Side-chain swaps in a minibinder against an Actinomadura anti-sigma factor antagonist

The site on this anti-sigma factor antagonist from Actinomadura posed a problem of mixed chemistry. Its largely helical surface set leucine, methionine and tryptophan among small polar residues and charged, mostly basic ones, so a binder had to cover nonpolar groups while accommodating their polar neighbours. All structures and outcomes described here were predicted by computation, and none was measured experimentally.

Target sequence: MTTPSGAESVNPPPADGRPRLHWPPHPLLTLTLSQHGHWHILALDGELDMASATDLLAALEHAWATLEPPYVALDLAALSFCDSSGLNALLHGWKRAASLRGELILLRPHPRITAMLRLSGLDQRLTIAPHPAEPPAEPPAEPPG

Starting binder: PPPTQPESVRFAREALERYPDREEAIRYLARRLGRDEEQARIFLGVYEENRDEFVDGEWKPLPR

Modelled complex:
Amino acid sequence: MTTPSGAESVNPPPADGRPRLHWPPHPLLTLTLSQHGHWHILALDGELDMASATDLLAALEHAWATLEPPYVALDLAALSFCDSSGLNALLHGWKRAASLRGELILLRPHPRITAMLRLSGLDQRLTIAPHPAEPPAEPPAEPPG
Amino acid sequence: PPPTQPESVRFAREALERYPDREEAIRYLARRLGRDEEQARIFLGVYEENRDEFVDGEWKPLPR
Repeated sequence: MTTPSGAESVNPPPADGRPRLHWPPHPLLTLTLSQHGHWHILALDGELDMASATDLLAALEHAWATLEPPYVALDLAALSFCDSSGLNALLHGWKRAASLRGELILLRPHPRITAMLRLSGLDQRLTIAPHPAEPPAEPPAEPPG
Repeated sequence: PPPTQPESVRFAREALERYPDREEAIRYLARRLGRDEEQARIFLGVYEENRDEFVDGEWKPLPR
């Protein structure tokens, strides 16, 4: 029996043993994909660790399969936790985007996450921005209301 | 003053070279960085997984 994945392609079902409302432990992370201009915005809500990094990388692979070039911005405003596995997943995603002549940028990381990016020098690879920069021909992202 | 990024990378390398016990390495690194042990643990984990990506304490540039 096969389950086609056509309904919520980048927001996998939560399966999390630690409750974040009503879900068991594994996905402590909710991923929401939207589009703004030439960017796909992948919003991360919750915790990015070794278990949820798999979900993030799967969502990125889905986005890359549907984008040309892969311009993805990770919105971290609701990301409450990130460990070394999470940071390494961000770097892996950035390397993939660079290899495809795209971009991976970070939006609105919590100051603790920003401090760890700067301490490790990952901010030299992963651009941190207040909003995604549009290519010069398109209007900028609409601010949240 | 907080250490520079190349200094921080050197401290992580020293921590692993000097202390085979991981918790001792983390305590050493936290002290050298002026950070709490959780932050040092996270940084050490990034360093450990990427040590071949550093040249002189800086991330290698990608070839372009």

The binder had 64 residues, and every residue numbered 80 or above belongs to the target. In the starting model, binder helix 3 laid I42, F43 and V46 against a target patch that included S84, L87, M116 and L119, while the following loop reached W94 and R125. Each round was compared with the baseline, the best design up to that point.

In round 1, L62I was predicted to be neutral. Leucine and its isomer both rested against target W94 from the binder loop, suggesting that this contact tolerated a change in branching. The starting design remained the baseline.

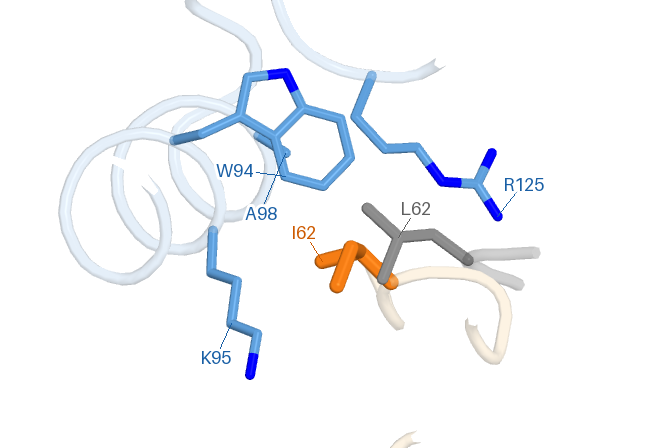
Binder swap L62I, with the old side chain in gray, the new one in orange, and target W94, K95, A98 and R125 in blue. Throughout, dashed lines are the polar contacts of just the one model drawn; the text follows the consensus of the predictions, so the two can differ.

Round 2 combined I42S, E53K and W59N, and the modelled interface deteriorated sharply. Binder I42 had contacted target D83, S84 and M116, E53 had paired with K95, and W59 had covered L91, G121, L122 and R125. The variant could not be placed reliably. Lost nonpolar surface and a lysine facing K95 were plausible causes that could not be separated.

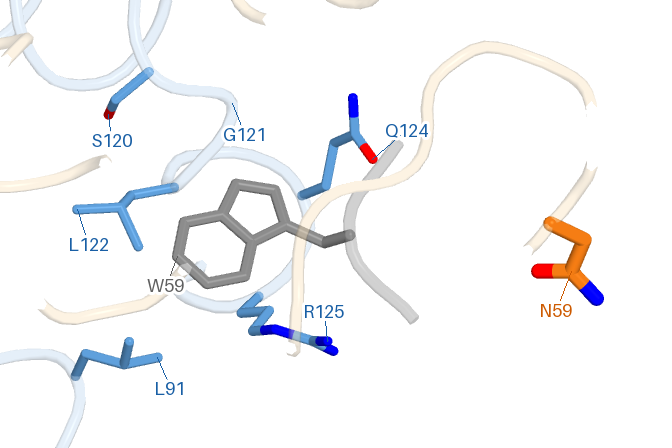
W59N, overlaid on the earlier pose, with target L91, G121, L122 and R125.

N50H, in round 3, was predicted to be deleterious. The asparagine on helix 3 had hydrogen-bonded to target N88. The bulkier ring may have been unable to reproduce that geometry, although the variant's position was too uncertain to tell.

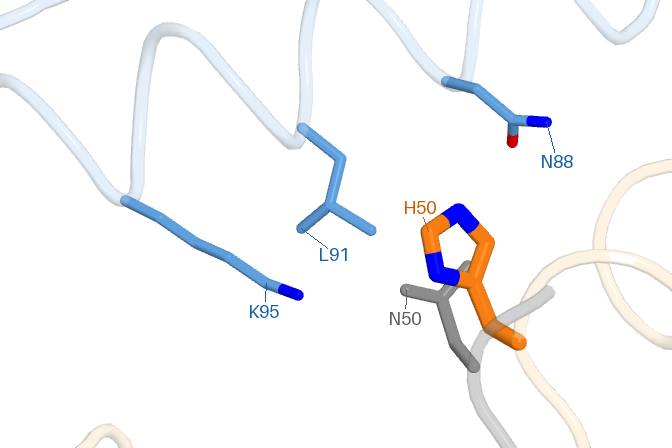
N50H near target N88, L91 and K95.

With Q5Y, I42Y and V46H in round 4, the modelled interface deteriorated greatly. Binder Q5 had hydrogen-bonded to target Q124, while I42 and V46 had sat together over S84. No dependable binding mode emerged, perhaps because rings crowded a patch previously occupied by compact aliphatic groups.

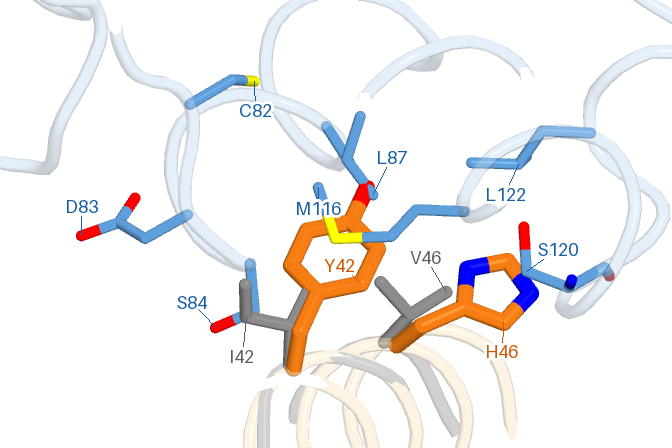
V46H and I42Y, overlaid on the earlier pose, with target D83, S84, L87 and M116.

Round 5 introduced Q5E, R18K and W59F, a set predicted to be deleterious. Binder R18 had made no lasting contact, whereas Q5 had bonded to target Q124, and W59 to the backbone of S120 and G121. Phenylalanine lacks the indole hydrogen-bond donor, but the variant's uncertain placement left the cause open.

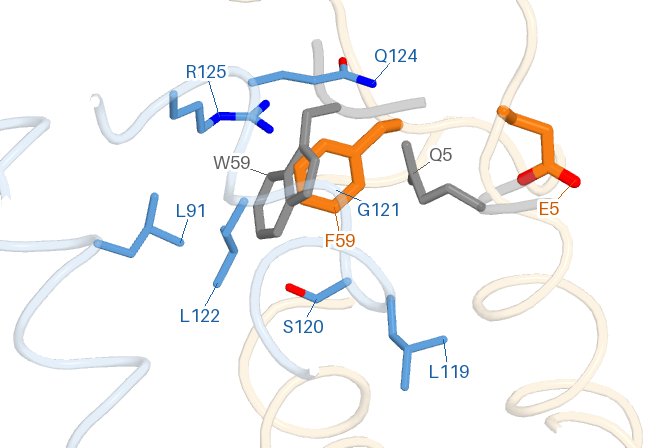
W59F and Q5E near target S120, G121, Q124 and R125.

In round 6, Q39E, E58N and W59M improved the modelled interface. On helix 3, Q39 had only grazed target R112, whereas E39 lay against M116. In the loop, M59 retained contact with G121, L122 and R125 but gave up L91 and the tryptophan's hydrogen bonds, and position 58 made no stable contact either way. An acid near R112 may have helped, though no swap was isolated. All three entered the baseline.

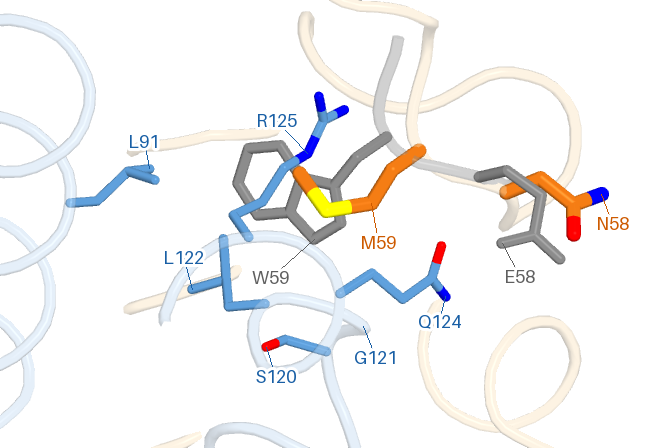
W59M and E58N near target L91, G121, L122 and R125.

The round 7 swaps, E38P, E39D and K60P, were predicted to be deleterious. Binder D39 formed a salt bridge with target R112, which P38 merely brushed, and S8 gained a bond to the L119 backbone. However, R125 lost both its hydrogen bond to the K60 backbone and its contact with M59. Proline restricts the backbone and lacks an amide hydrogen, so it may have disturbed the loop or helix 3.

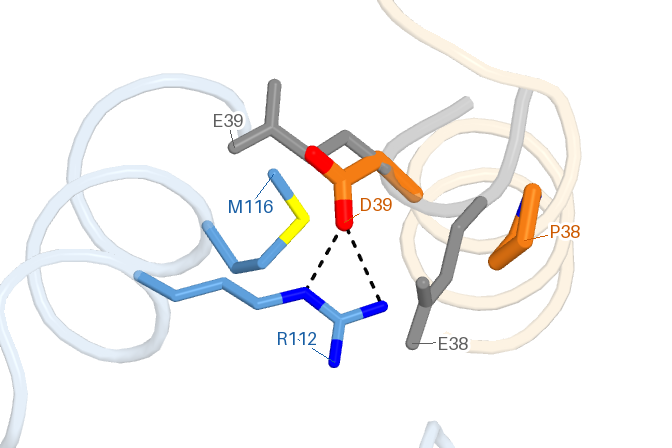
E39D and E38P near target R112 and M116.

F54Y, in round 8, improved the modelled interface greatly. The loop phenylalanine had scarcely reached target S120, whereas tyrosine pressed against it and hydrogen-bonded to its backbone. Binder V46 also gained contact with L122. The added hydroxyl probably anchored a ring that was already well positioned, and the swap was carried forward.

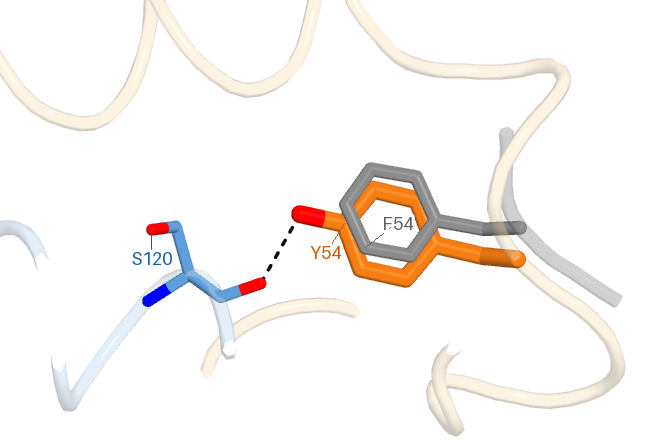
F54Y beside target S120.

Round 9 brought D36E, E49L and L62F, which together were predicted to be strongly deleterious. The binder adopted a different pose, and position 36 lost its salt bridge to target R112. Residue 49 moved from N88 to the surface around M116 and L119, and residue 62 left W94 and R125 for a patch including F81 and C82. The new hydrophobic groups may have encouraged a competing arrangement.

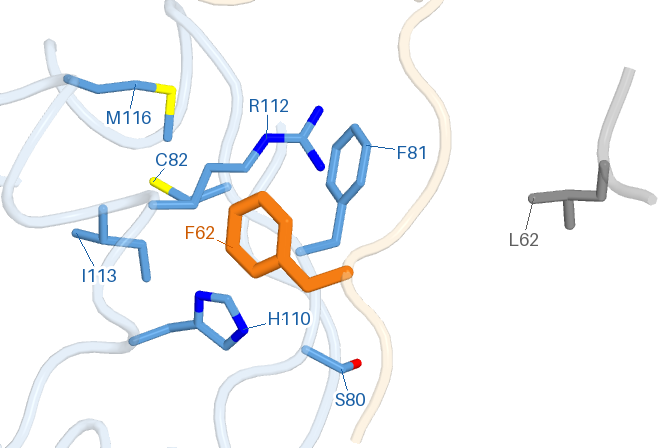
L62F, with the old binder overlaid on the new pose, near target S80, F81, C82 and M116.

E39D, E49D and E53Q left the modelled interface essentially unchanged in round 10 and were not retained. The shorter acids preserved the salt bridge from position 39 to target R112 and the hydrogen bond from position 49 to N88. Q53 lost the salt bridges to K95 and R125, suggesting that these were dispensable in this combination.

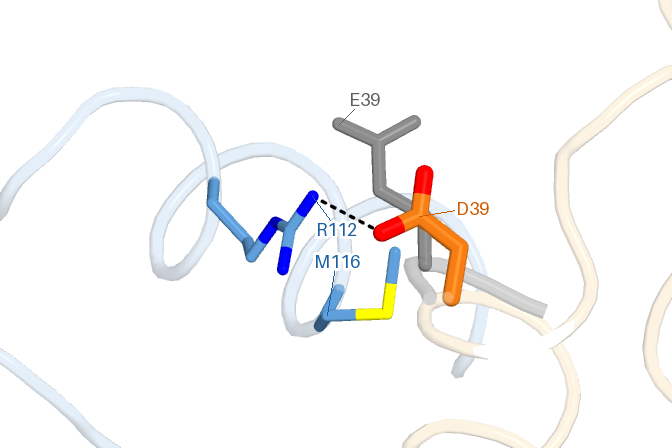
E39D near target R112 and M116.

In round 11, E49K was predicted to be deleterious. The helix 3 glutamate had touched and hydrogen-bonded to target N88, while lysine found no steady partner. Losing that contact probably accounted for the decline on this baseline.

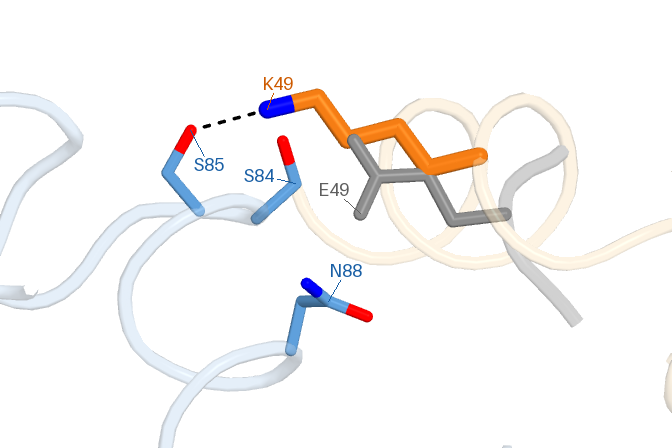
E49K near target S84, S85 and N88.

The prediction for D36E in round 12 was neutral, and the baseline stood. This loop position lost its salt bridge with target R112, while binder V46 gained contact with S120 and M59 exchanged packing against Q124 for a backbone hydrogen bond. These shifts, or the pairing of E39 with R112, may have cushioned the loss.

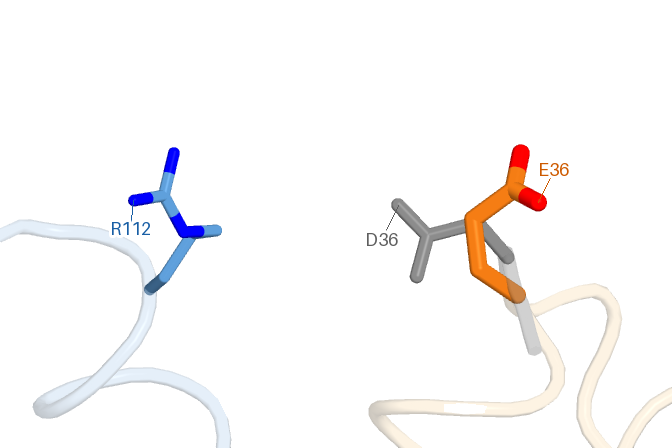
D36E beside target R112.

With S8V in round 13, the modelled interface deteriorated severely. Both side chains touched target L119 from helix 1, but surrounding contacts shifted. Binder Q5 left S120 and G121 for the L119 backbone, V46 traded L122 for S120, and M59 gained L91. These changes did not readily explain so large an effect.

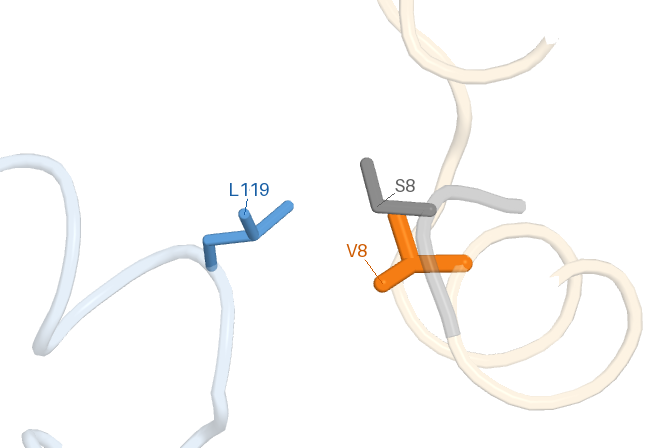
S8V beside target L119.

L62S, in round 14, was predicted to be highly deleterious. Leucine had lain against target W94 and R125, and with serine the binder had no well-defined placement. Given the earlier tolerance of isoleucine, the position appeared to need nonpolar bulk.

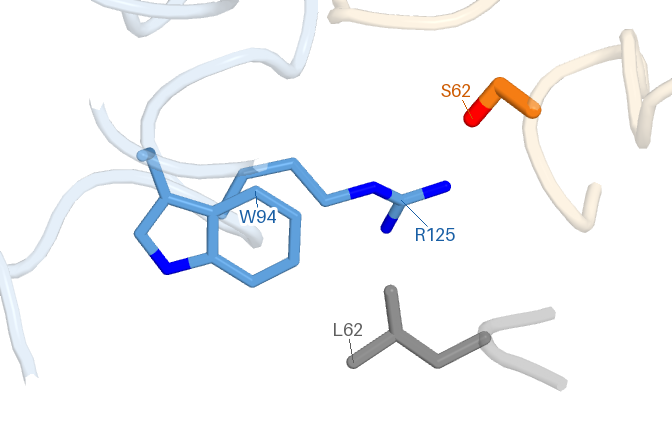
L62S, overlaid on the earlier pose, with target W94 and R125.

Round 15 made the single swap I42Y, and the modelled interface deteriorated markedly. Tyrosine kept the isoleucine's contacts with target D83 and M116, added C82 and L87, and hydrogen-bonded to the C82 backbone, but binder S8 lost L119. The larger ring may have gained local contacts at the expense of the overall fit.

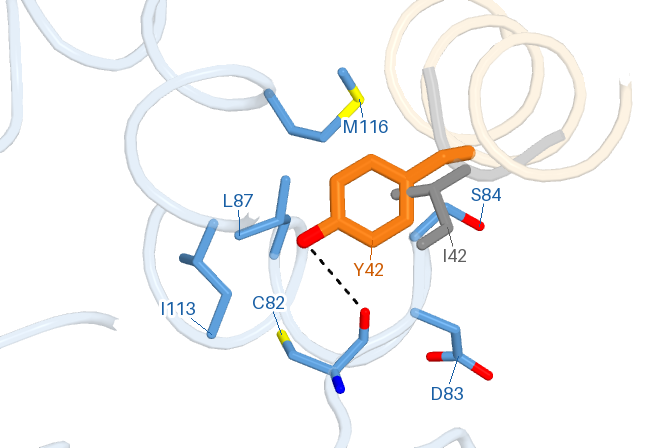
I42Y near target C82, D83, L87 and M116.

In round 16, G45I was predicted to be strongly deleterious. Glycine on helix 3 had just skimmed target S84, and the variant could not be positioned with confidence. A branched side chain probably obstructed the close approach of the two helices.

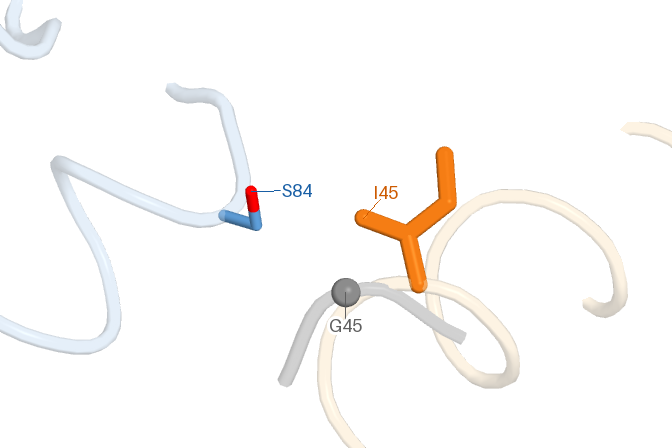
G45I beside target S84.

Y54H, in round 17, caused a steep deterioration of the modelled interface. Tyrosine had contacted target S120 and bonded to its backbone, whereas histidine yielded no trustworthy arrangement. Histidine can also donate a hydrogen bond, but it may have been too short to reach.

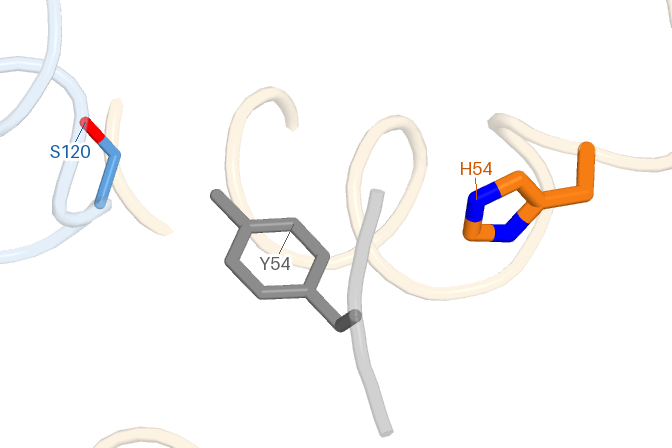
Y54H, overlaid on the earlier pose, with target S120.

Round 18 combined Q5R, S8V and E49K, which were predicted to be beneficial and were kept. Binder Q5 had rested on target S120 and G121, whereas R5 hydrogen-bonded to the backbone of R118 and L119. V8 still touched L119, and K49 touched N88 without the glutamate's hydrogen bond. In the loop, N58 gained a bond to Q124 as M59 and L62 shed some contacts. Because S8V and E49K had each been deleterious alone, arginine probably changed their context, perhaps by engaging carbonyls near the end of a target helix. Q5R was never tried alone.

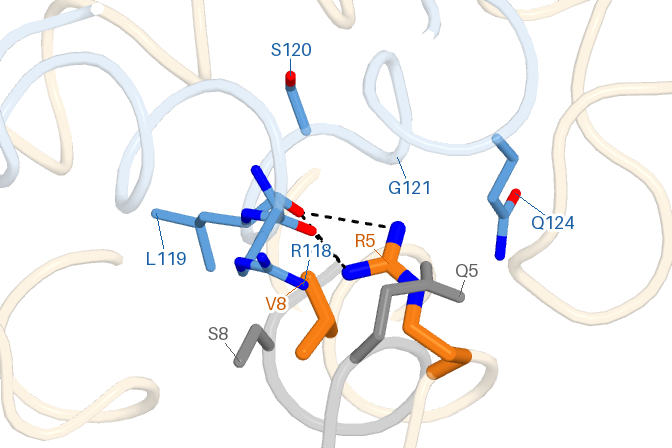
Q5R and S8V near target R118, L119, S120 and G121.

The round 18 design was the best overall, with a confidently modelled interface that was greatly improved over the start. It carried Q5R, S8V, Q39E, E49K, F54Y, E58N and W59M.

Final binder: PPPTRPEVVRFAREALERYPDREEAIRYLARRLGRDEEEARIFLGVYEKNRDEYVDGNMKPLPR

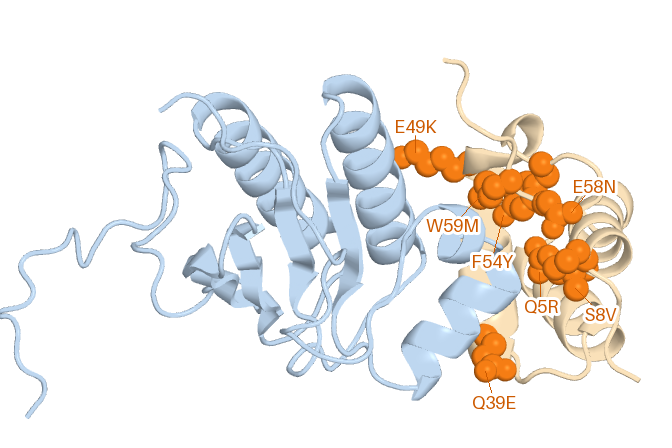
The final complex, with the target in pale blue, the binder in pale orange and side chains that differ from the start as orange spheres.

Overall, the predictions favored a closely fitting helix 3, with compact aliphatic residues at binder positions 42 and 46 over target S84 and L87, F43 against L119 and S120, glycine at 45, and asparagine at 50 facing N88. In the loop, they favored tyrosine at 54 to reach the S120 backbone and an aliphatic residue at 62 against W94. Methionine at 59 near L122 and R125, and arginine at 5 on the backbone of R118 and L119, were supported only alongside their companion swaps. Acids suited the approach to R112, although individual salt bridges appeared expendable. The predictions disfavored added bulk at 42 or 45, histidine at 50 or 54, serine at 62, the combination containing prolines at 38 and 60, and either S8V or E49K made alone.